The surface this binder covers is made mostly of loops, where exposed backbone lies among charged side chains and a phenylalanine. It belongs to an AMIN-like domain-containing protein from a Gemmatimonadota bacterium, and the binder is a 79-residue miniprotein.

Target sequence: MVPPGSQDTGFAGTTSAVHRPRPGVPPRILRAVDAKVNPGYDRVTFEFTGDSLPGYHVEYTSGPVRRCGSGDPVVVAGAGRLVVRLEPAQAHDERGNAMFTERDRTLGLPAVKDMKLVCDFEGQVEWVLGVAVAGPYRVSELAGPARLVLDVRHGR

Starting binder: MRRIRAELERDGIKARAELVGETASLTLERPDGSIVTATLTMIRNLAGYVTFKPSEPMGINDKEQAAAWLVRRKVRKQL

Here is the predicted structure of the unmutated complex.
């Protein structure tokens, strides 16, 4: 655990789970997921319709990865698997049409190697990021539009 | 005990759902006539929204998921 004030001047991050529940909001529609390299970290941005975020839970997993609907196994690149669970959320519109036609995206960034949409079911949306190493990350929230920002620190 | 029923057809998938109490049954008939069935538990959280949770993956593709979601939505609208 990083003591308060000792690393607050830069990107310290965490390897522990980050949980922010928001059970009181209606399911938010995830409209876009973008990834960009920056000096020292890769930024993945989850953008929602409207001006509020769902709850989210971010953690590393060592377990097998499967699509929640079909049960099909999913191969995830990298030595680490960072699960981003969004709840209540959906990755389909009000007609049931998927917002993402490409669920498996190869990124090839220094930290984030790929990202896979593995679940869009009953108010839960799950993305799994294949990362080069299970290293520190940070989570932040932006407005206009509502965005969940996930920075994964580059390794050495 | 109140029974809530819904059905629809989308992309050749015939979907039916019935909610009795807190238990929902879901039936999906594929274009080739094969059938997927599932039993789902209705969960209403403190915020008032409703989800339907199976105990395991249903083994369905994207078109089937869309039909299943839409028919569950029709059930939700009757609650």
């Amino acid at each position: 655990m990083v003591p308060p004030g000792s690393q607050d001047t830069g990107f310290a991050g965490t390897t522990s789970a980050v949980h922010r529940p928001r059970p009181g909001v209606p399911p938010r529609i995830l409209r876009a997921v973008d990834a960009k390299v920056n000096p020292g970290y890769d930024r993945v941005t989850f953008e929602f319709t409207g001006d509020s975020l769902p709850g989210y839970h971010v953690e590393y997993t060592s377990g097998p990865v499967r699509r929640c609907g079909s049960g099909d196994p999913v191969v995830v690149a990298g030595a680490g698997r960072l699960v981003v669970r969004l709840e209540p959320a959906q990755a389909h519109d009000e007609r049931g049409n998927a917002m993402f036609t490409e669920r498996d995206r190869t990124l090839g960034l220094p930290a984030v190697k790929d990202m896979k949409l593995v679940c869009d079911f009953e108010g839960q949306v799950e993305w799994v990021l294949g990362v080069a190493v299970a290293g520190p990350y940070r989570v932040s929230e932006l407005a206009g539009p509502a965005r969940l920002v996930l920075d994964v620190r580059h390794g050495r | 005990m109140r029974r809530i029923r819904a059905e629809l057809e989308r992309d050749g998938i015939k979907a039916r759902a019935e909610l009795v109490g807190e238990t929902a049954s879901l039936t999906l008939e594929r274009p080739d006539g094969s059938i997927v069935t599932a039993t789902l538990t209705m969960i209403r959280n403190l915020a008032g929204y409703v989800t339907f949770k199976p105990s395991e993956p249903m083994g369905i593709n994207d078109k089937e998921q869309a039909a299943a979601w839409l028919v569950r939505r029709k059930v939700r609208k009757q609650l």

All structures and binding outcomes here are computed predictions, and none comes from an experiment. At the start, the binder's fifth strand runs past target F121 and E122, a loop meets target G69, and its helix lies against the target loop from H92 to G96. Each step makes one substitution in the incumbent, the best design so far.

The first step is G59Q, at a binder loop glycine whose backbone hydrogen-bonds to that of target G69. The modelled interaction gets weaker, and glycine stays. The variant cannot be placed reliably on the target, so its contacts are unknown, but the loop may need glycine's small size or backbone freedom.

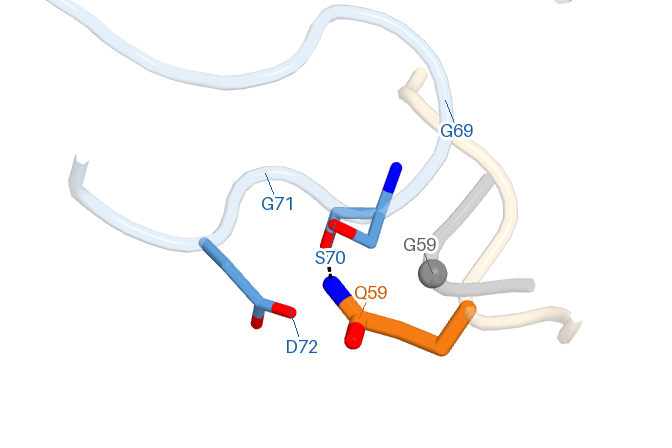
G59Q near target G69, S70 and G71, with the old residue gray, the new one orange and the target's residues blue. Throughout, dashed lines are the polar contacts of just the one model drawn; a bond that most other predictions lack is treated as absent in the text.

R73N replaces a helix arginine that hydrogen-bonds to the backbone of target E94. This strengthens the modelled interaction, and the variant becomes the incumbent. N73 makes no lasting contact with the target, so the contacts do not explain the gain. Evidently a residue can form a hydrogen bond without being the best choice for its position.

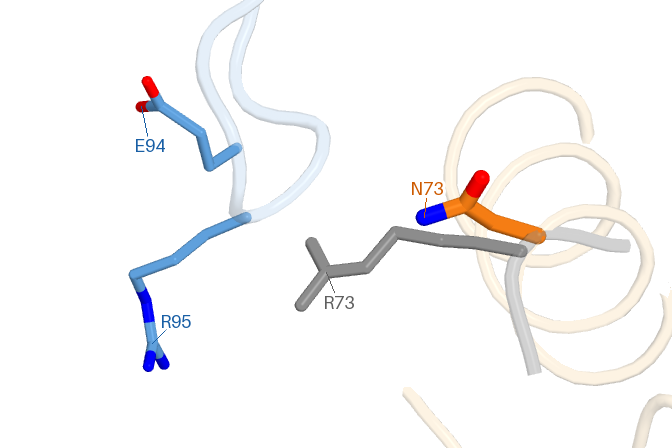
R73N beside target E94 and R95.

Binder A47, in a loop, shares a backbone hydrogen bond with target G24 and rests against target P88. With A47H, the modelled interaction is about as strong as before, and alanine is retained. The histidine lies against target P23 and G24, perhaps trading one set of contacts for another of similar worth.

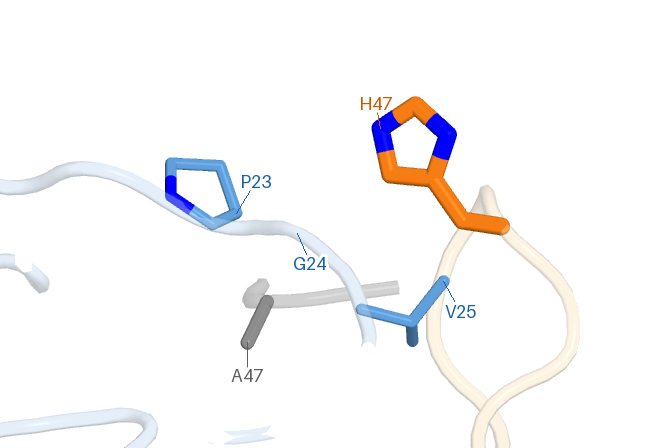
A47H near target P23, G24 and V25, with the old binder laid onto the new pose.

Next, L70A trims a helix leucine that leans on target R95. The result is a weaker modelled interaction, so the incumbent stands. Alanine has no steady contact with the target, and neighbouring binder W69 loses its packing against target E94. Leucine's shape probably both fits R95 and helps seat this part of the helix.

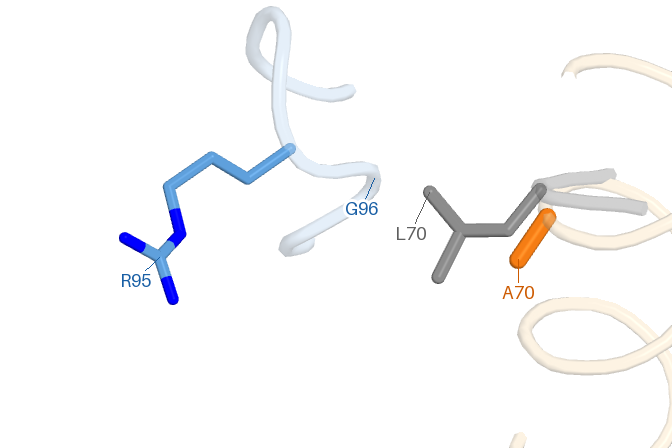
L70A beside target R95 and G96.

On the binder's first strand, R10 hydrogen-bonds to target N97 and to the backbone of target R95. R10K keeps the positive charge and changes the group that carries it. The modelled interaction weakens, and the substitution is dropped. Lysine holds neither bond, which suggests that this loop needs arginine's broad, flat array of hydrogen-bond donors more than charge alone.

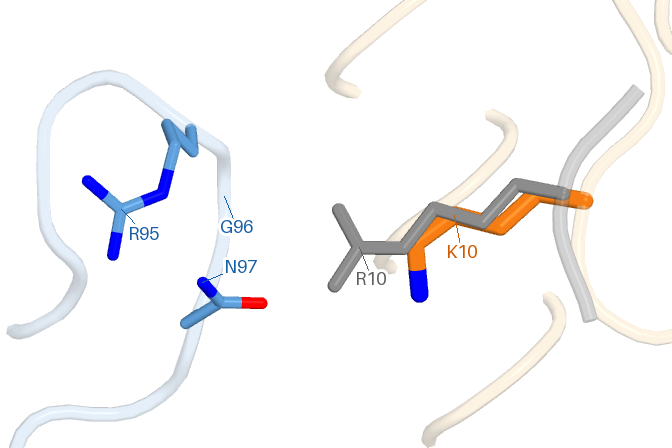
R10K with target R95, G96 and N97.

L70F puts an aromatic ring in place of the helix leucine that touches target R95. The modelled interaction becomes much weaker, and leucine remains. No dependable bound arrangement emerges. Since alanine also fares worse, the position seems to select for size and shape, with phenylalanine perhaps too bulky or rigid.

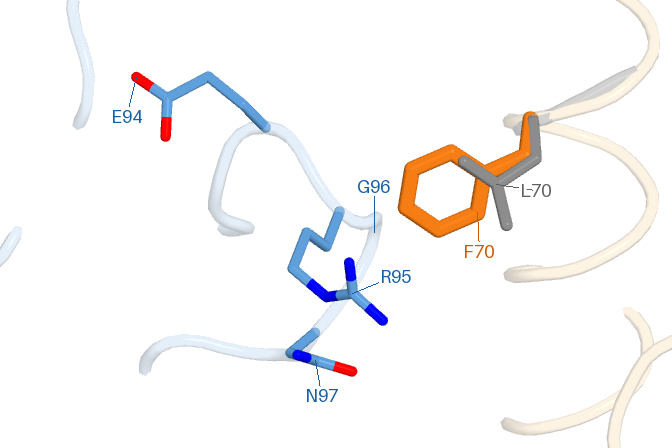
L70F laid onto the earlier design's pose, near target E94 through N97.

Binder P57 sits in a loop against target G71, and this step tries P57I. A large weakening of the modelled interaction follows, leaving the incumbent as it is. The variant's position on the target is uncertain. Proline restricts its own backbone, so it may hold this loop in a shape suited to the target's glycine-rich stretch.

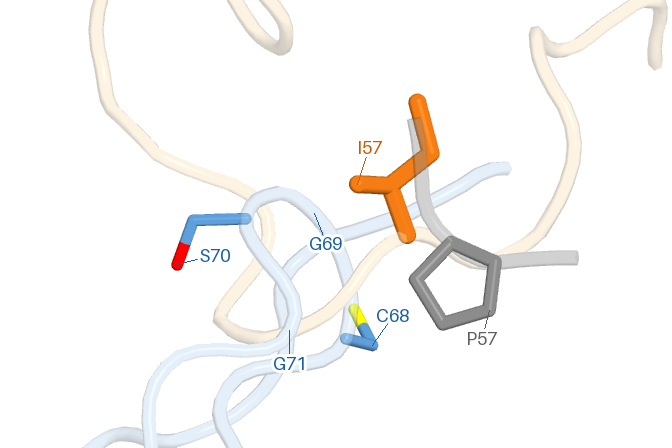
P57I laid onto the earlier design's pose, near target C68 through G71.

Y49H alters the binder's fifth strand, where tyrosine touches target V25, P27, P88 and G123 and hydrogen-bonds to the backbone of target E122 and G123. The modelled interaction comes out weaker, so tyrosine is kept. Of those partners histidine retains only P27, although binder L70 gains contact with target G96. The smaller ring probably cannot span the nonpolar patch and reach the backbone beyond it.

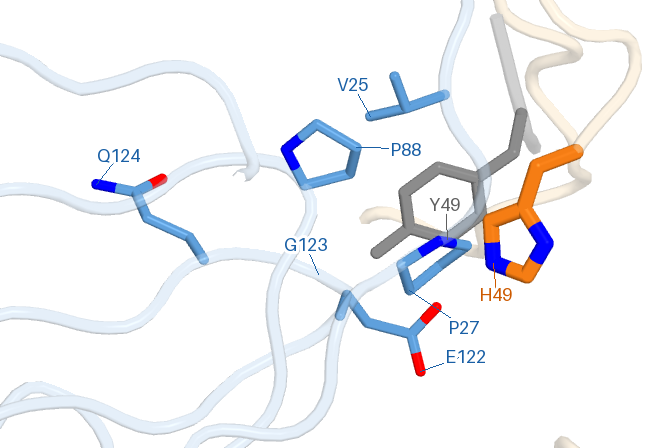
Y49H among target V25, P27, P88, E122 and G123.

Y49G removes that same side chain, which bridges target V25, P27 and P88 and the backbone around G123. Here the modelled interaction gets far weaker, and Y49 again stays. The prediction settles on no trustworthy placement. Glycine offers nothing to pack with and tends to destabilize strands, either of which could make it costlier than histidine.

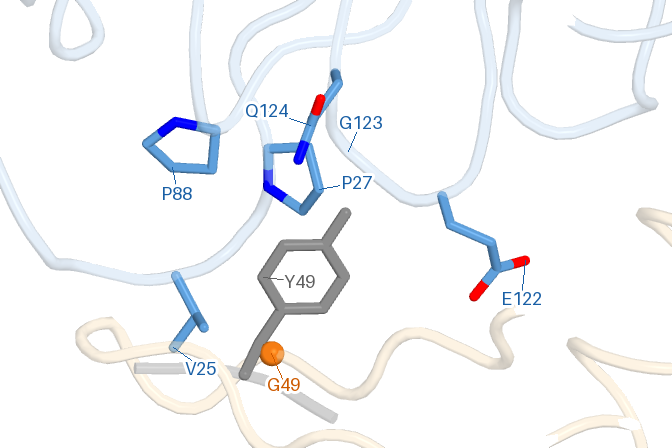
Y49G laid onto the earlier design's pose, near target V25, P27, P88 and G123.

A24L enlarges a residue on the binder's third strand that has no regular contact with the target. The modelled interaction gets stronger, and A24L joins R73N in the incumbent. Leucine does not engage the target either, but binder M58 now packs against target F121. The effect may be indirect, with altered packing inside the binder repositioning an interface loop.

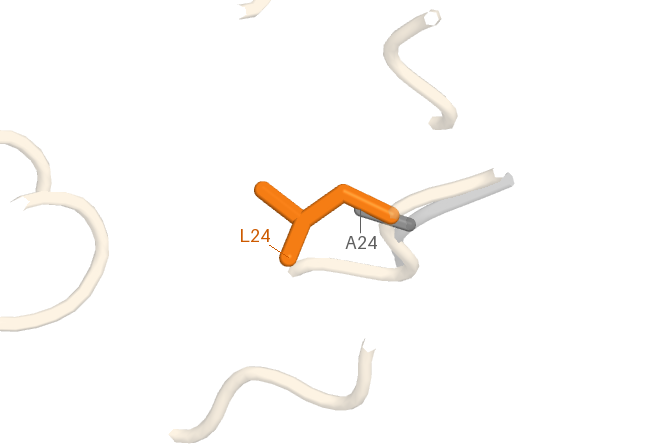
A24L, with no target residue close enough to be drawn.

In the fifth strand, binder F52 lies against target E122 and hydrogen-bonds to it through its own backbone. F52N weakens the modelled interaction sharply and is discarded. The resulting complex is too uncertain to read. Asparagine has the same backbone groups, so the loss more likely reflects the missing ring, which may support both the contact and the binder's fold.

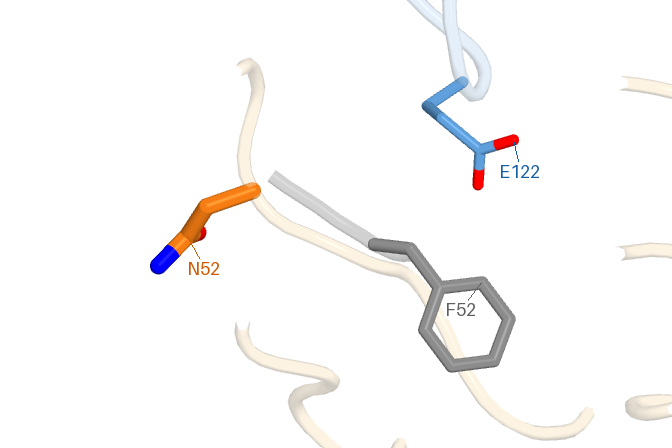
F52N laid onto the earlier design's pose, beside target E122.

R72L replaces a helix arginine that packs against target F121 and E122 and forms a salt bridge with the latter. The modelled interaction gets much stronger, and the substitution is carried forward. Leucine gives up the bridge but still touches both residues. Hydrogen bonds appear from binder N45 to the backbone of target P23, from binder K53 to that of target E122, and between the backbones of binder I60 and target G69. A compact nonpolar side chain plausibly suits F121 better and lets the wider interface settle.

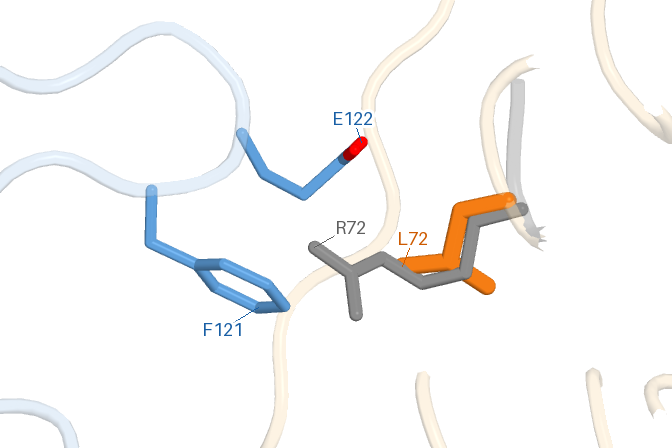
R72L against target F121 and E122.

One helical turn along, binder R76 forms a salt bridge with target E122. R76M substitutes a long, uncharged side chain. The modelled interaction loses strength, so arginine stays. Methionine finds no stable partner, binder N45 loses its bond to target P23, and binder W69 no longer touches E122. Unlike at position 72, positive charge appears useful here.

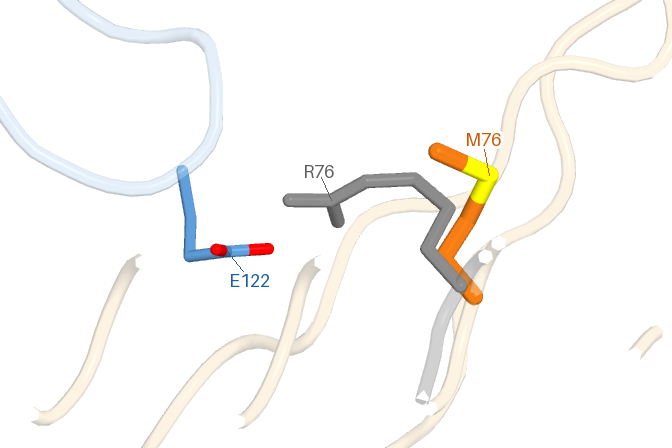
R76M near target E122.

A66S adds a hydroxyl to a helix alanine that only grazes target G96. The modelled interaction is essentially unchanged, and the incumbent keeps alanine. Serine hydrogen-bonds to the G96 backbone, while binder Q65 loses its bond to the backbone of target D120. The gain and loss may simply cancel.

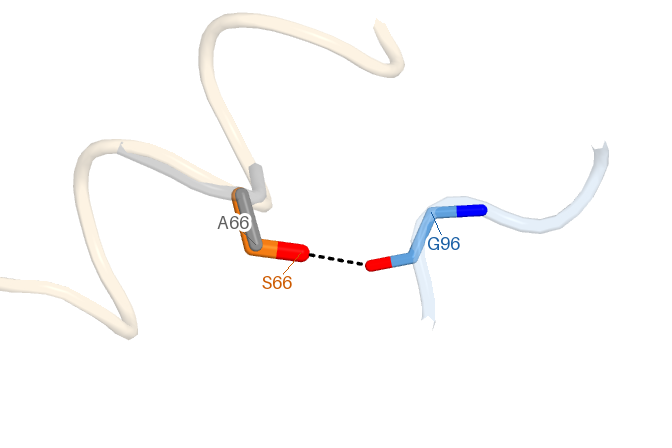
A66S beside target G96.

R76E reverses the charge of the helix arginine paired with target E122. The modelled interaction is weaker, and the variant is set aside. E76 puts a negative charge close to E122, and binder N45, K53 and D62 lose contacts with target P23, E122 and R103, respectively. Binder L40 and P54 gain packing against target F121, as does binder Y49 against target P88. As with methionine, losing the salt bridge is a likely cost, here with repulsion in its place.

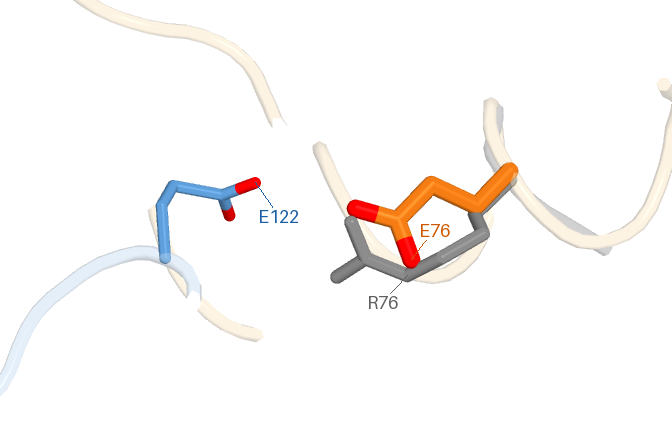
R76E near target E122.

T51P introduces proline into the fifth strand, where binder T51 rests on target E122. The modelled interaction holds about level, so threonine remains. Proline keeps that contact, and binder Y49 gains contacts with target E122 and G123, while binder N45 loses its bond to target P23. Proline often disrupts strands, but the backbone here seems to accommodate it.

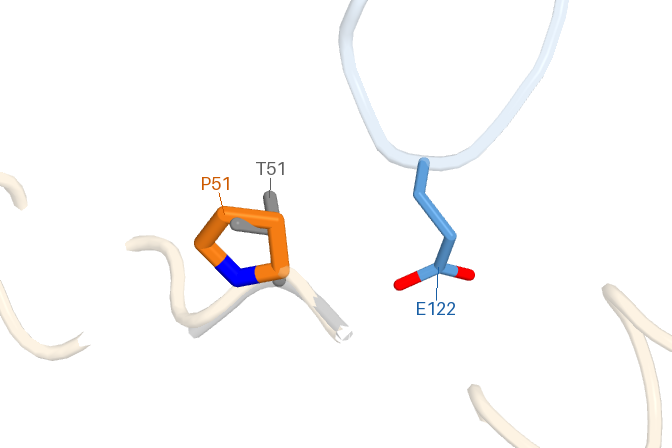
T51P beside target E122.

L72E places an acidic side chain where the helix leucine meets target F121 and E122. The modelled interaction weakens greatly, and leucine is retained. The new carboxylate sits near that of E122. Repulsion and the loss of nonpolar packing would together explain why glutamate does poorly at a position where leucine also outperforms arginine.

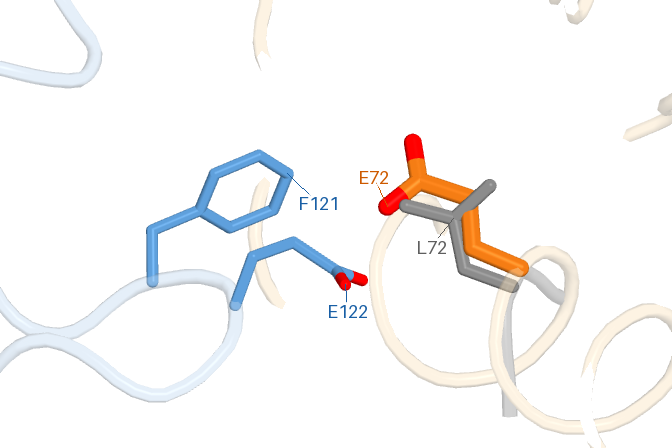
L72E beside target F121 and E122.

The best design overall carries A24L, R72L and R73N, and its modelled interaction is much stronger than that of the starting binder.

Final binder: MRRIRAELERDGIKARAELVGETLSLTLERPDGSIVTATLTMIRNLAGYVTFKPSEPMGINDKEQAAAWLVLNKVRKQL

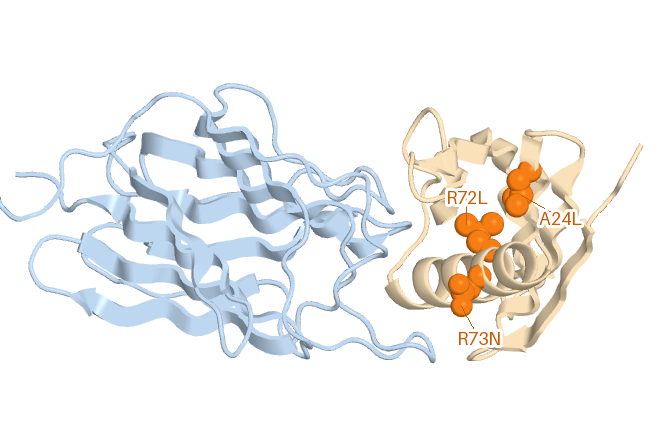
The whole final complex, with the target pale blue, the binder pale orange and the side chains changed by A24L, R72L and R73N as orange spheres.

The predictions favor a binder built around target F121 and E122. Binder M58, Q65, A68, W69 and L72 pack around the phenylalanine, with leucine the best residue tried at position 72. Target E122 takes a salt bridge from binder R76 and hydrogen bonds from binder F52 and K53. Along that strand, the aromatic Y49 and F52 are preferred to the smaller replacements tried.

Around this centre, the predictions favor arginine at binder position 10 for hydrogen bonds to target R95 and N97, and a medium-sized nonpolar leucine at 70. They also favor P57 and G59 in the binder loop that pairs with the target backbone near G69. Salt bridges from binder K53 to target E87 and from binder D62 to target R103 are present too, though no step tests them. Leucine at 24 and asparagine at 73 help without steady target contact, while positions 47, 51 and 66 tolerate the substitutions tried without benefit.

For predicted binding, the changes to avoid are negative charge at 72 or 76 beside target E122, removal of the positive charge at 76, lysine at 10, and a much smaller or bulkier residue at 70. The loop's proline and glycine and the strand's aromatic rings are best left in place.